Biochemist: What surface of the target does the binder cover?

Structural biologist: A largely hydrophobic patch of strands and the loops around it, on a eukaryotic CENP-V/GFA domain-containing protein. The structures and binding outcomes we discuss all come from computation, not experiment.

Biochemist: The target sequence is MVTTAGKCHCGGLQWEITTEETPVHILCHCSACKLIGGGEYTLNLIVPKDNCKITSETQPNVYTYKGDSGNDVQCFYCPKCTSHPWHYQTVNADNYVVRTALLEGADKFNVAAEVYMKEKFEFQPKIAEAAFETVPPS

The starting minibinder, 72 residues long, is QDAEEIAALFKLANRLVRELKKKAKTDPKAAKKIKKRLKKVLKRAQKYAEKYPDDEDGVFILIVIQFALKKN

Folding the sequences together gives this model.
Amino acid sequence: MVTTAGKCHCGGLQWEITTEETPVHILCHCSACKLIGGGEYTLNLIVPKDNCKITSETQPNVYTYKGDSGNDVQCFYCPKCTSHPWHYQTVNADNYVVRTALLEGADKFNVAAEVYMKEKFEFQPKIAEAAFETVPPS
Amino acid sequence: QDAEEIAALFKLANRLVRELKKKAKTDPKAAKKIKKRLKKVLKRAQKYAEKYPDDEDGVFILIVIQFALKKN
């Protein structure tokens, strides 16, 4: 198990996550990720909530929206500078979806899969062997 | 309203993935049984993801299950 630190742009919000050494690192091109973050995609780990902790005195704010199934999606962000450490989906209550771009050493995580390729910007190359338009085949 | 059924399914999936990683090298018989259950869970999770393809959570859990089955 490896513990990795993250921080927001202003430094006021800080967190740590604990994972196995080679976690399943997912690149997501979905439209919701782009609208919420303002970037071209997100980089994600699915991490048990017990392995995620806010280490700063400042706590995150939450933006909530509903997914197509009616489930709540809660996006956590720094109240000052808006950096987004993770989101929470009520259908997957045991885990956070952690944004890895904000973590120390994030450049060392290999991308195991890409999802929502149908929404990938055309100028971006495919980078993972496992790449899916939306739903991976079983 | 599928959300409660899906939440129960994902909770089971997460537990089985954790148990599989724990047992894969030390108890091959238990790991084989866990894989069999997890394959059934995968089929059910596939139906959710196909019904709500824009809910990224369903896509993410499929990736997690599939990689757990492949690696272990």

Each candidate is compared with the parent, the best design so far. Are the binder mutations E50K and D54F together a help, a hindrance, or neither?

Structural biologist: A predicted hindrance. In helix 2, K50 gives up a faint contact with the target's V135. In the following loop, F54 removes a charge near the target's acidic D68 and E119, but hardly touches anything. Binder neighbors Y52 and D55 also lose contacts, which may outweigh that relief.

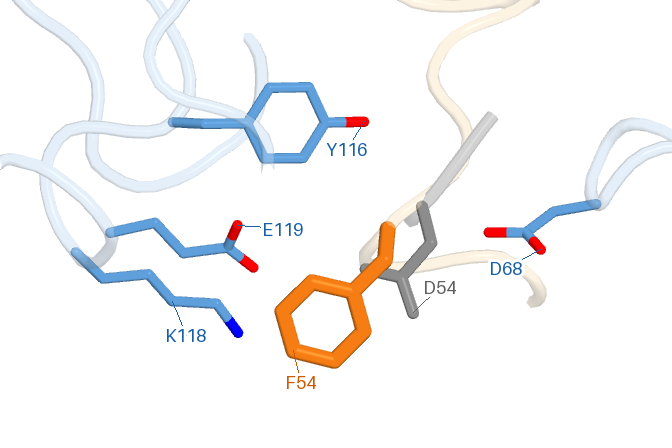
D54F beside the target's D68, Y116 and E119, with the old side chain gray, the new one orange and target residues blue. The close-ups each come from a single predicted structure, whose polar contacts are dashed; the discussion ignores those that don't recur across predictions.

Biochemist: Verdict on A3Q?

Structural biologist: Neutral, as modelled. Near the start of helix 1, alanine only grazes the target's S69 and V91. The longer glutamine reaches its N71, apparently to little effect.

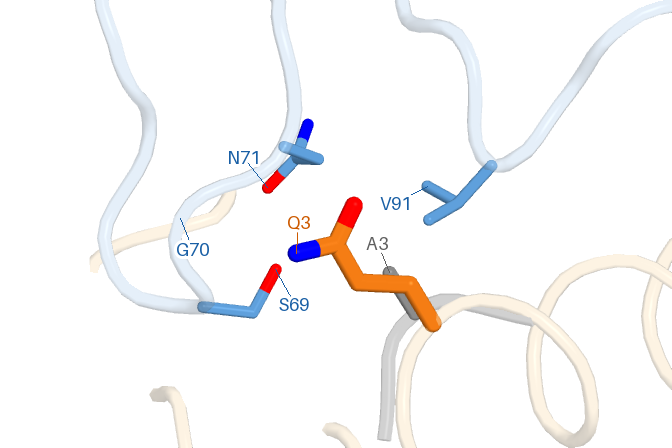
A3Q with the target's S69, G70, N71 and V91.

Biochemist: Does the F60L variant bind less or more avidly than the parent?

Structural biologist: About equally, by prediction. From helix 3, F60 rests against the target's I26, C28, N44, I46, V97 and V115. Leucine keeps I26, I46 and V97, perhaps enough of this hydrophobic pocket to compensate for the missing ring.

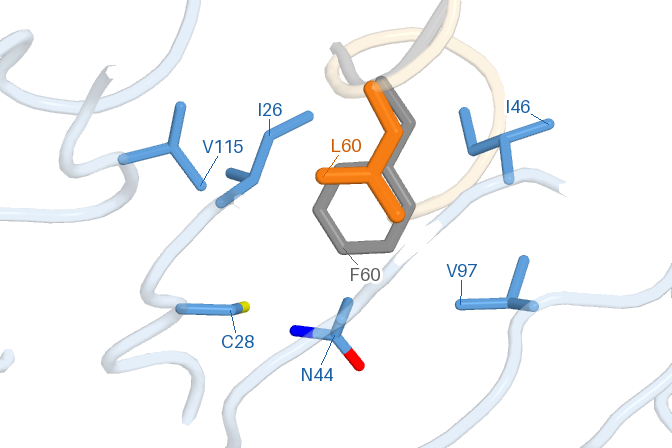
F60L among the target's I26, C28, N44, I46, V97 and V115.

Biochemist: Classify N14L with I63L: affinity-enhancing, affinity-reducing, or neutral?

Structural biologist: Computed to be neutral. In helix 1, L14 cannot make asparagine's hydrogen bonds to the target's N92 and N95. In helix 3, L63 keeps isoleucine's five target partners: I26, A113, V115, F132 and P136. The pair could conceal opposing effects.

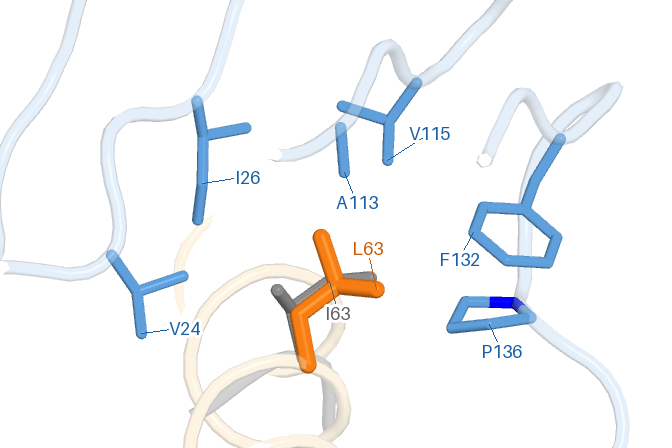
I63L with the target's I26, A113, V115, F132 and P136.

Biochemist: Is Y52H with L62K predicted to improve on the parent?

Structural biologist: No, it is a large step backward. In the binder's loop, tyrosine lies against the target's D68 and S69, whereas histidine just brushes D68. In helix 3, K62 stays on the target's P136 and hydrogen-bonds to its backbone, while the binder's Q46 loses its own bond there. Lysine may be displacing it, but either mutation could be responsible.

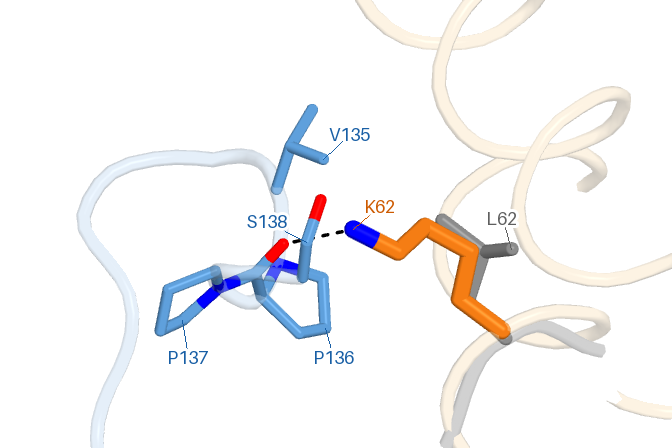
L62K beside the target's V135, P136, P137 and S138.

Biochemist: Would E56Q with F60Y make a stronger or a weaker candidate?

Structural biologist: Neither; it seems equivalent in the model. Early in helix 3, Q56 still touches the target's H87 and Y116 but loses the hydrogen bonds to them. Y60 keeps all of phenylalanine's partners, suggesting that the pocket has room for a hydroxyl.

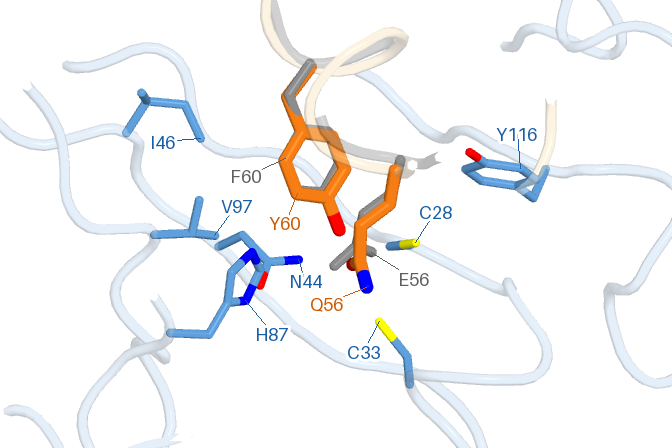
F60Y and E56Q with the target's C28, N44, I46, H87, V97 and Y116.

Biochemist: Is N14L alone a help, a hindrance, or neither?

Structural biologist: A predicted help, so it is carried into the new parent. The hydrogen bonds to the target's N92 and N95 go, and leucine only skims those residues and I46. Nearby, the binder's K11 gains a salt bridge to the target's D94. That may contribute, though the same bridge appears in the previous candidate without a net gain.

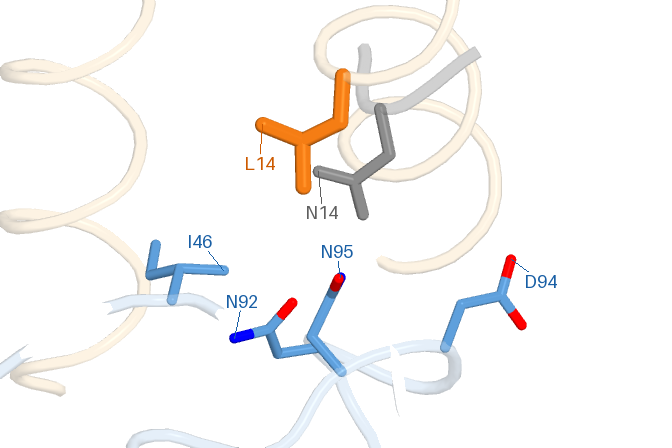
N14L near the target's I46, N92, D94 and N95.

Biochemist: Verdict on A7N with Q66A?

Structural biologist: Strongly detrimental, as modelled. In helix 1, A7 sits against the target's V91, while the larger, polar asparagine makes only glancing contacts with that loop. In helix 3, A66 loses glutamine's hydrogen bond to the backbone of the target's P137. Both losses are plausible causes.

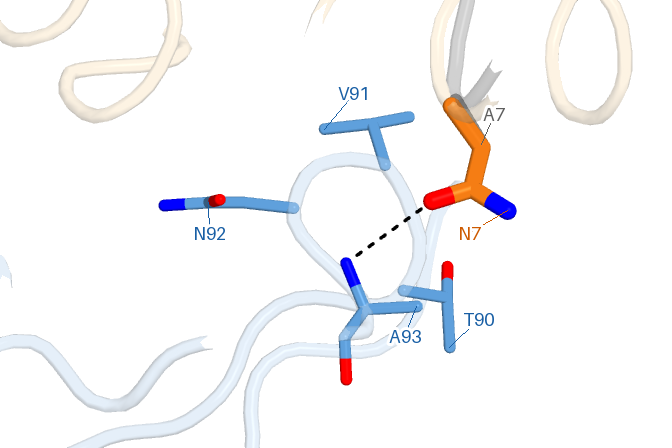
A7N beside the target's T90, V91, N92 and A93.

Biochemist: Does the L62V variant bind less or more avidly?

Structural biologist: Less avidly, by prediction. Valine still meets the target's P136, but the binder's I63 loses contact with the target's F132. A shorter, beta-branched side chain may seat helix 3 less well, despite some new contacts from helix 2.

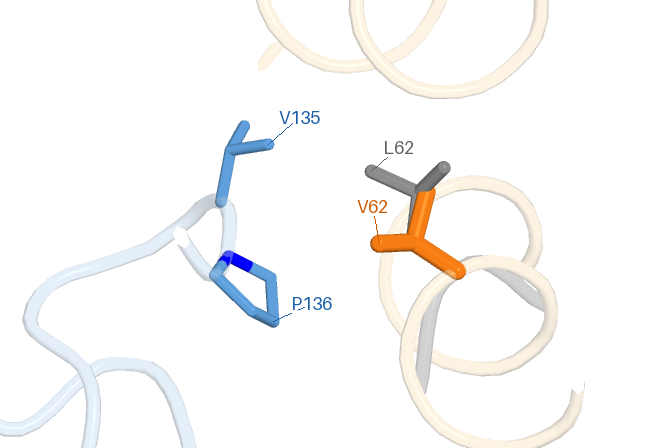
L62V with the target's V135 and P136.

Biochemist: How would you classify F60T?

Structural biologist: Sharply affinity-reducing, in the calculations. Of phenylalanine's target partners, threonine keeps only I46. Being small and polar, it probably leaves the pocket mostly empty.

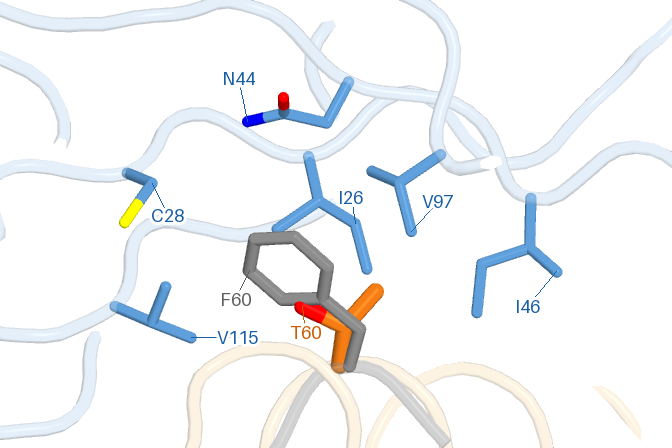
F60T among the target's I26, C28, N44, I46, V97 and V115.

Biochemist: Is F60V predicted to be an improvement?

Structural biologist: No, a big step backward. Valine reaches only the target's I26 and I46. It is nonpolar, so hydrophobicity alone seems insufficient. Phenylalanine, tyrosine and leucine all extend to the target's V97, and valine does not.

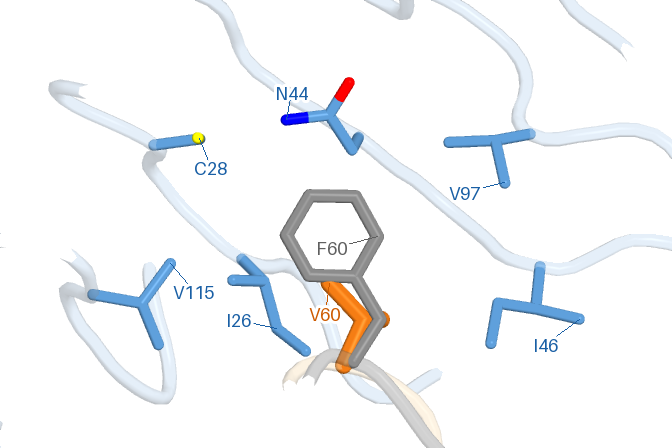
F60V among the target's I26, C28, N44, I46, V97 and V115.

Biochemist: Would F60L with V64T be stronger or weaker?

Structural biologist: Much weaker, the model suggests. L60 again keeps the target's I26, I46 and V97. One helical turn along, V64 rests on the target's V24, and the polar threonine loses that contact. F60L alone is neutral in the starting design, which casts suspicion on V64T or the combination, though the parent now differs.

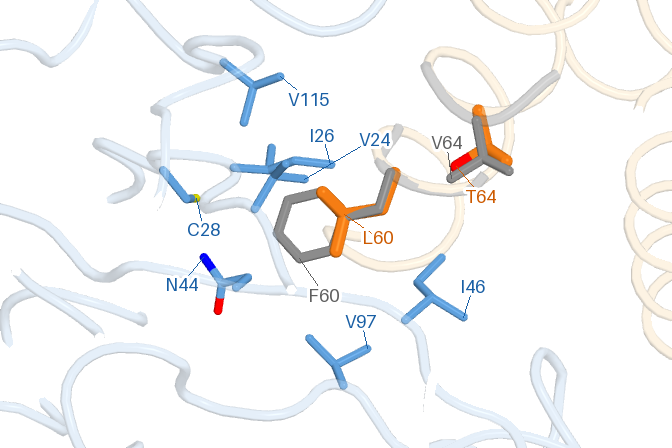
F60L and V64T with the target's V24, I26, I46 and V97.

Biochemist: D55F with I63V: a help, a hindrance, or neither?

Structural biologist: Neither, really, by prediction. In the binder's loop, F55 trades aspartate's contact with the target's D68 for Q89 and V91. The smaller V63 keeps the target's I26, F132 and P136 but loses A113 and V115. Gains and losses may cancel.

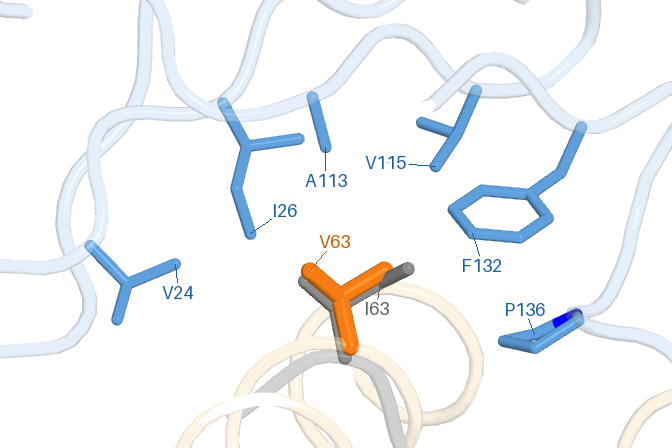
I63V with the target's I26, A113, V115, F132 and P136.

Biochemist: Verdict on F60I with V64Y?

Structural biologist: Detrimental, as computed. I60, like valine, reaches only the target's I26 and I46. Y64 leaves the target's V24 for those same two residues and hydrogen-bonds to the I46 backbone. That apparently fails to make up for an underfilled pocket, although the two effects are not separated.

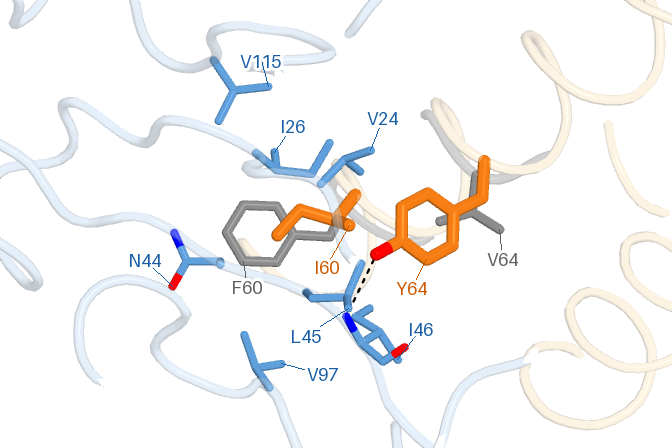
F60I and V64Y with the target's V24, I26, I46, V97 and V115.

Biochemist: Does the K21P variant bind less or more avidly?

Structural biologist: About equally, in the model. Proline removes a salt bridge from helix 1 to the target's E20 and tends to disrupt helices. The bridge may matter little, or new contacts from the binder's R18 to the target's P48 and N95 may compensate.

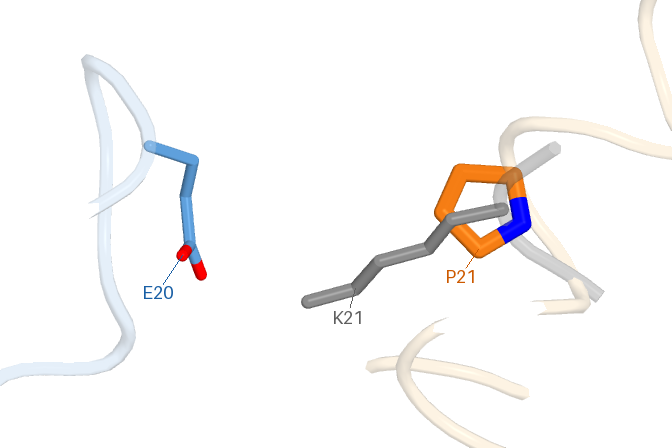
K21P near the target's E20.

Biochemist: Classify A49F.

Structural biologist: Predicted to be affinity-reducing. Both side chains lie against the target's V135 from helix 2, so the ring adds bulk without finding another partner. Crowding is possible, but the contacts do not establish a cause.

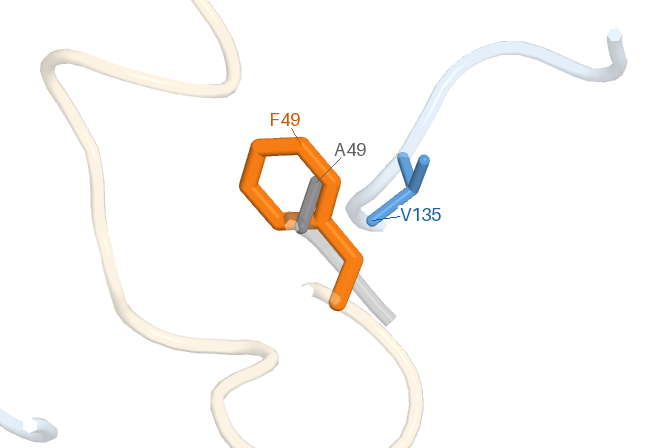
A49F beside the target's V135.

Biochemist: Is K11R with L14D predicted to improve on the parent?

Structural biologist: No, it is roughly equal. Arginine preserves lysine's salt bridge to the target's D94, and D14 hydrogen-bonds to the target's N95, which leucine only skims. With a charged residue tolerated here, hydrophobicity is a doubtful explanation for the N14L gain.

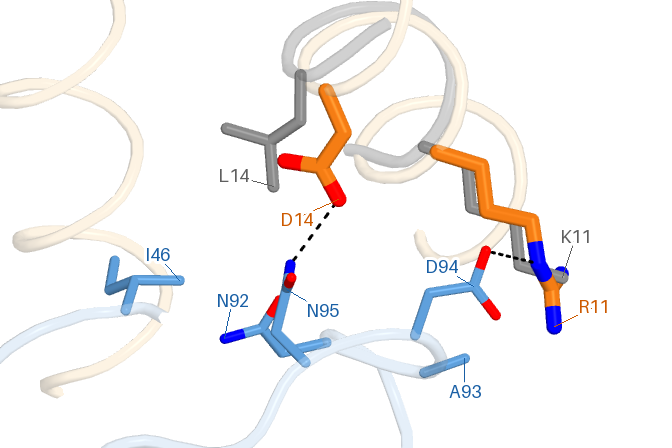
K11R and L14D with the target's I46, N92, D94 and N95.

Biochemist: Would A3Q with D55E be stronger or weaker?

Structural biologist: Stronger, by prediction, and both are carried forward. Q3 replaces a faint contact with the target's V91 with a hydrogen bond to its G70 backbone. In the parent, D55 simply touches the target's D68. The longer glutamate lies against G67 and N71 and hydrogen-bonds to the D68 and S69 backbone and the S69 side chain. Its reach may suit that loop, since A3Q alone is neutral in the starting design, but no candidate isolates D55E.

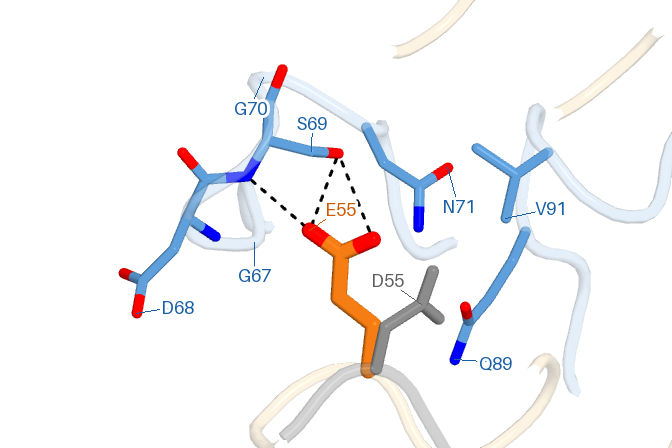
D55E with the target's G67, D68, S69, G70 and N71.

Biochemist: Which design is best overall?

Structural biologist: That last candidate, carrying A3Q, N14L and D55E. It is predicted to bind better than the starting design, with a confidently modelled interface.

Its sequence is QDQEEIAALFKLALRLVRELKKKAKTDPKAAKKIKKRLKKVLKRAQKYAEKYPDEEDGVFILIVIQFALKKN

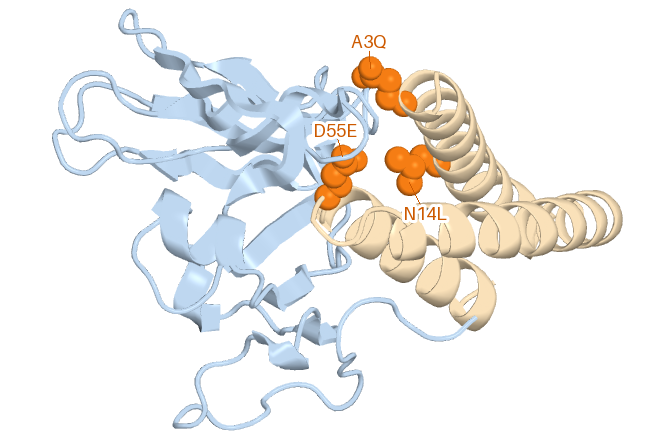
The final complex, with the target pale blue, the binder pale orange and the side chains that differ from the start as orange spheres.

Biochemist: What does this target want from a binder?

Structural biologist: The predictions favor a hydrophobic face on helix 3. Binder position 60 needs a side chain that reaches the target's V97: phenylalanine, with leucine or tyrosine tolerated in some settings. The shorter-reaching threonine, valine and isoleucine all appear in poorer candidates. Around it, the predictions favor leucine at 62 against the target's P136, an aliphatic residue at 63, and valine at 64 against the target's V24.

At the edges, they favor alanine at binder positions 7 and 49, facing the target's V91 and V135, and leucine over asparagine at 14. Polar groups seem most useful where they find partners: Q3 and E55 on the target's G67–N71 loop, a basic residue at 11 by its D94, and Q66 on its P137 backbone. Y52 is also worth keeping, though like A7, V64 and Q66 it is only changed alongside another residue. Above all, the predictions argue against underfilling the pocket at 60, shortening 62 to valine, or putting a bulky ring at 49.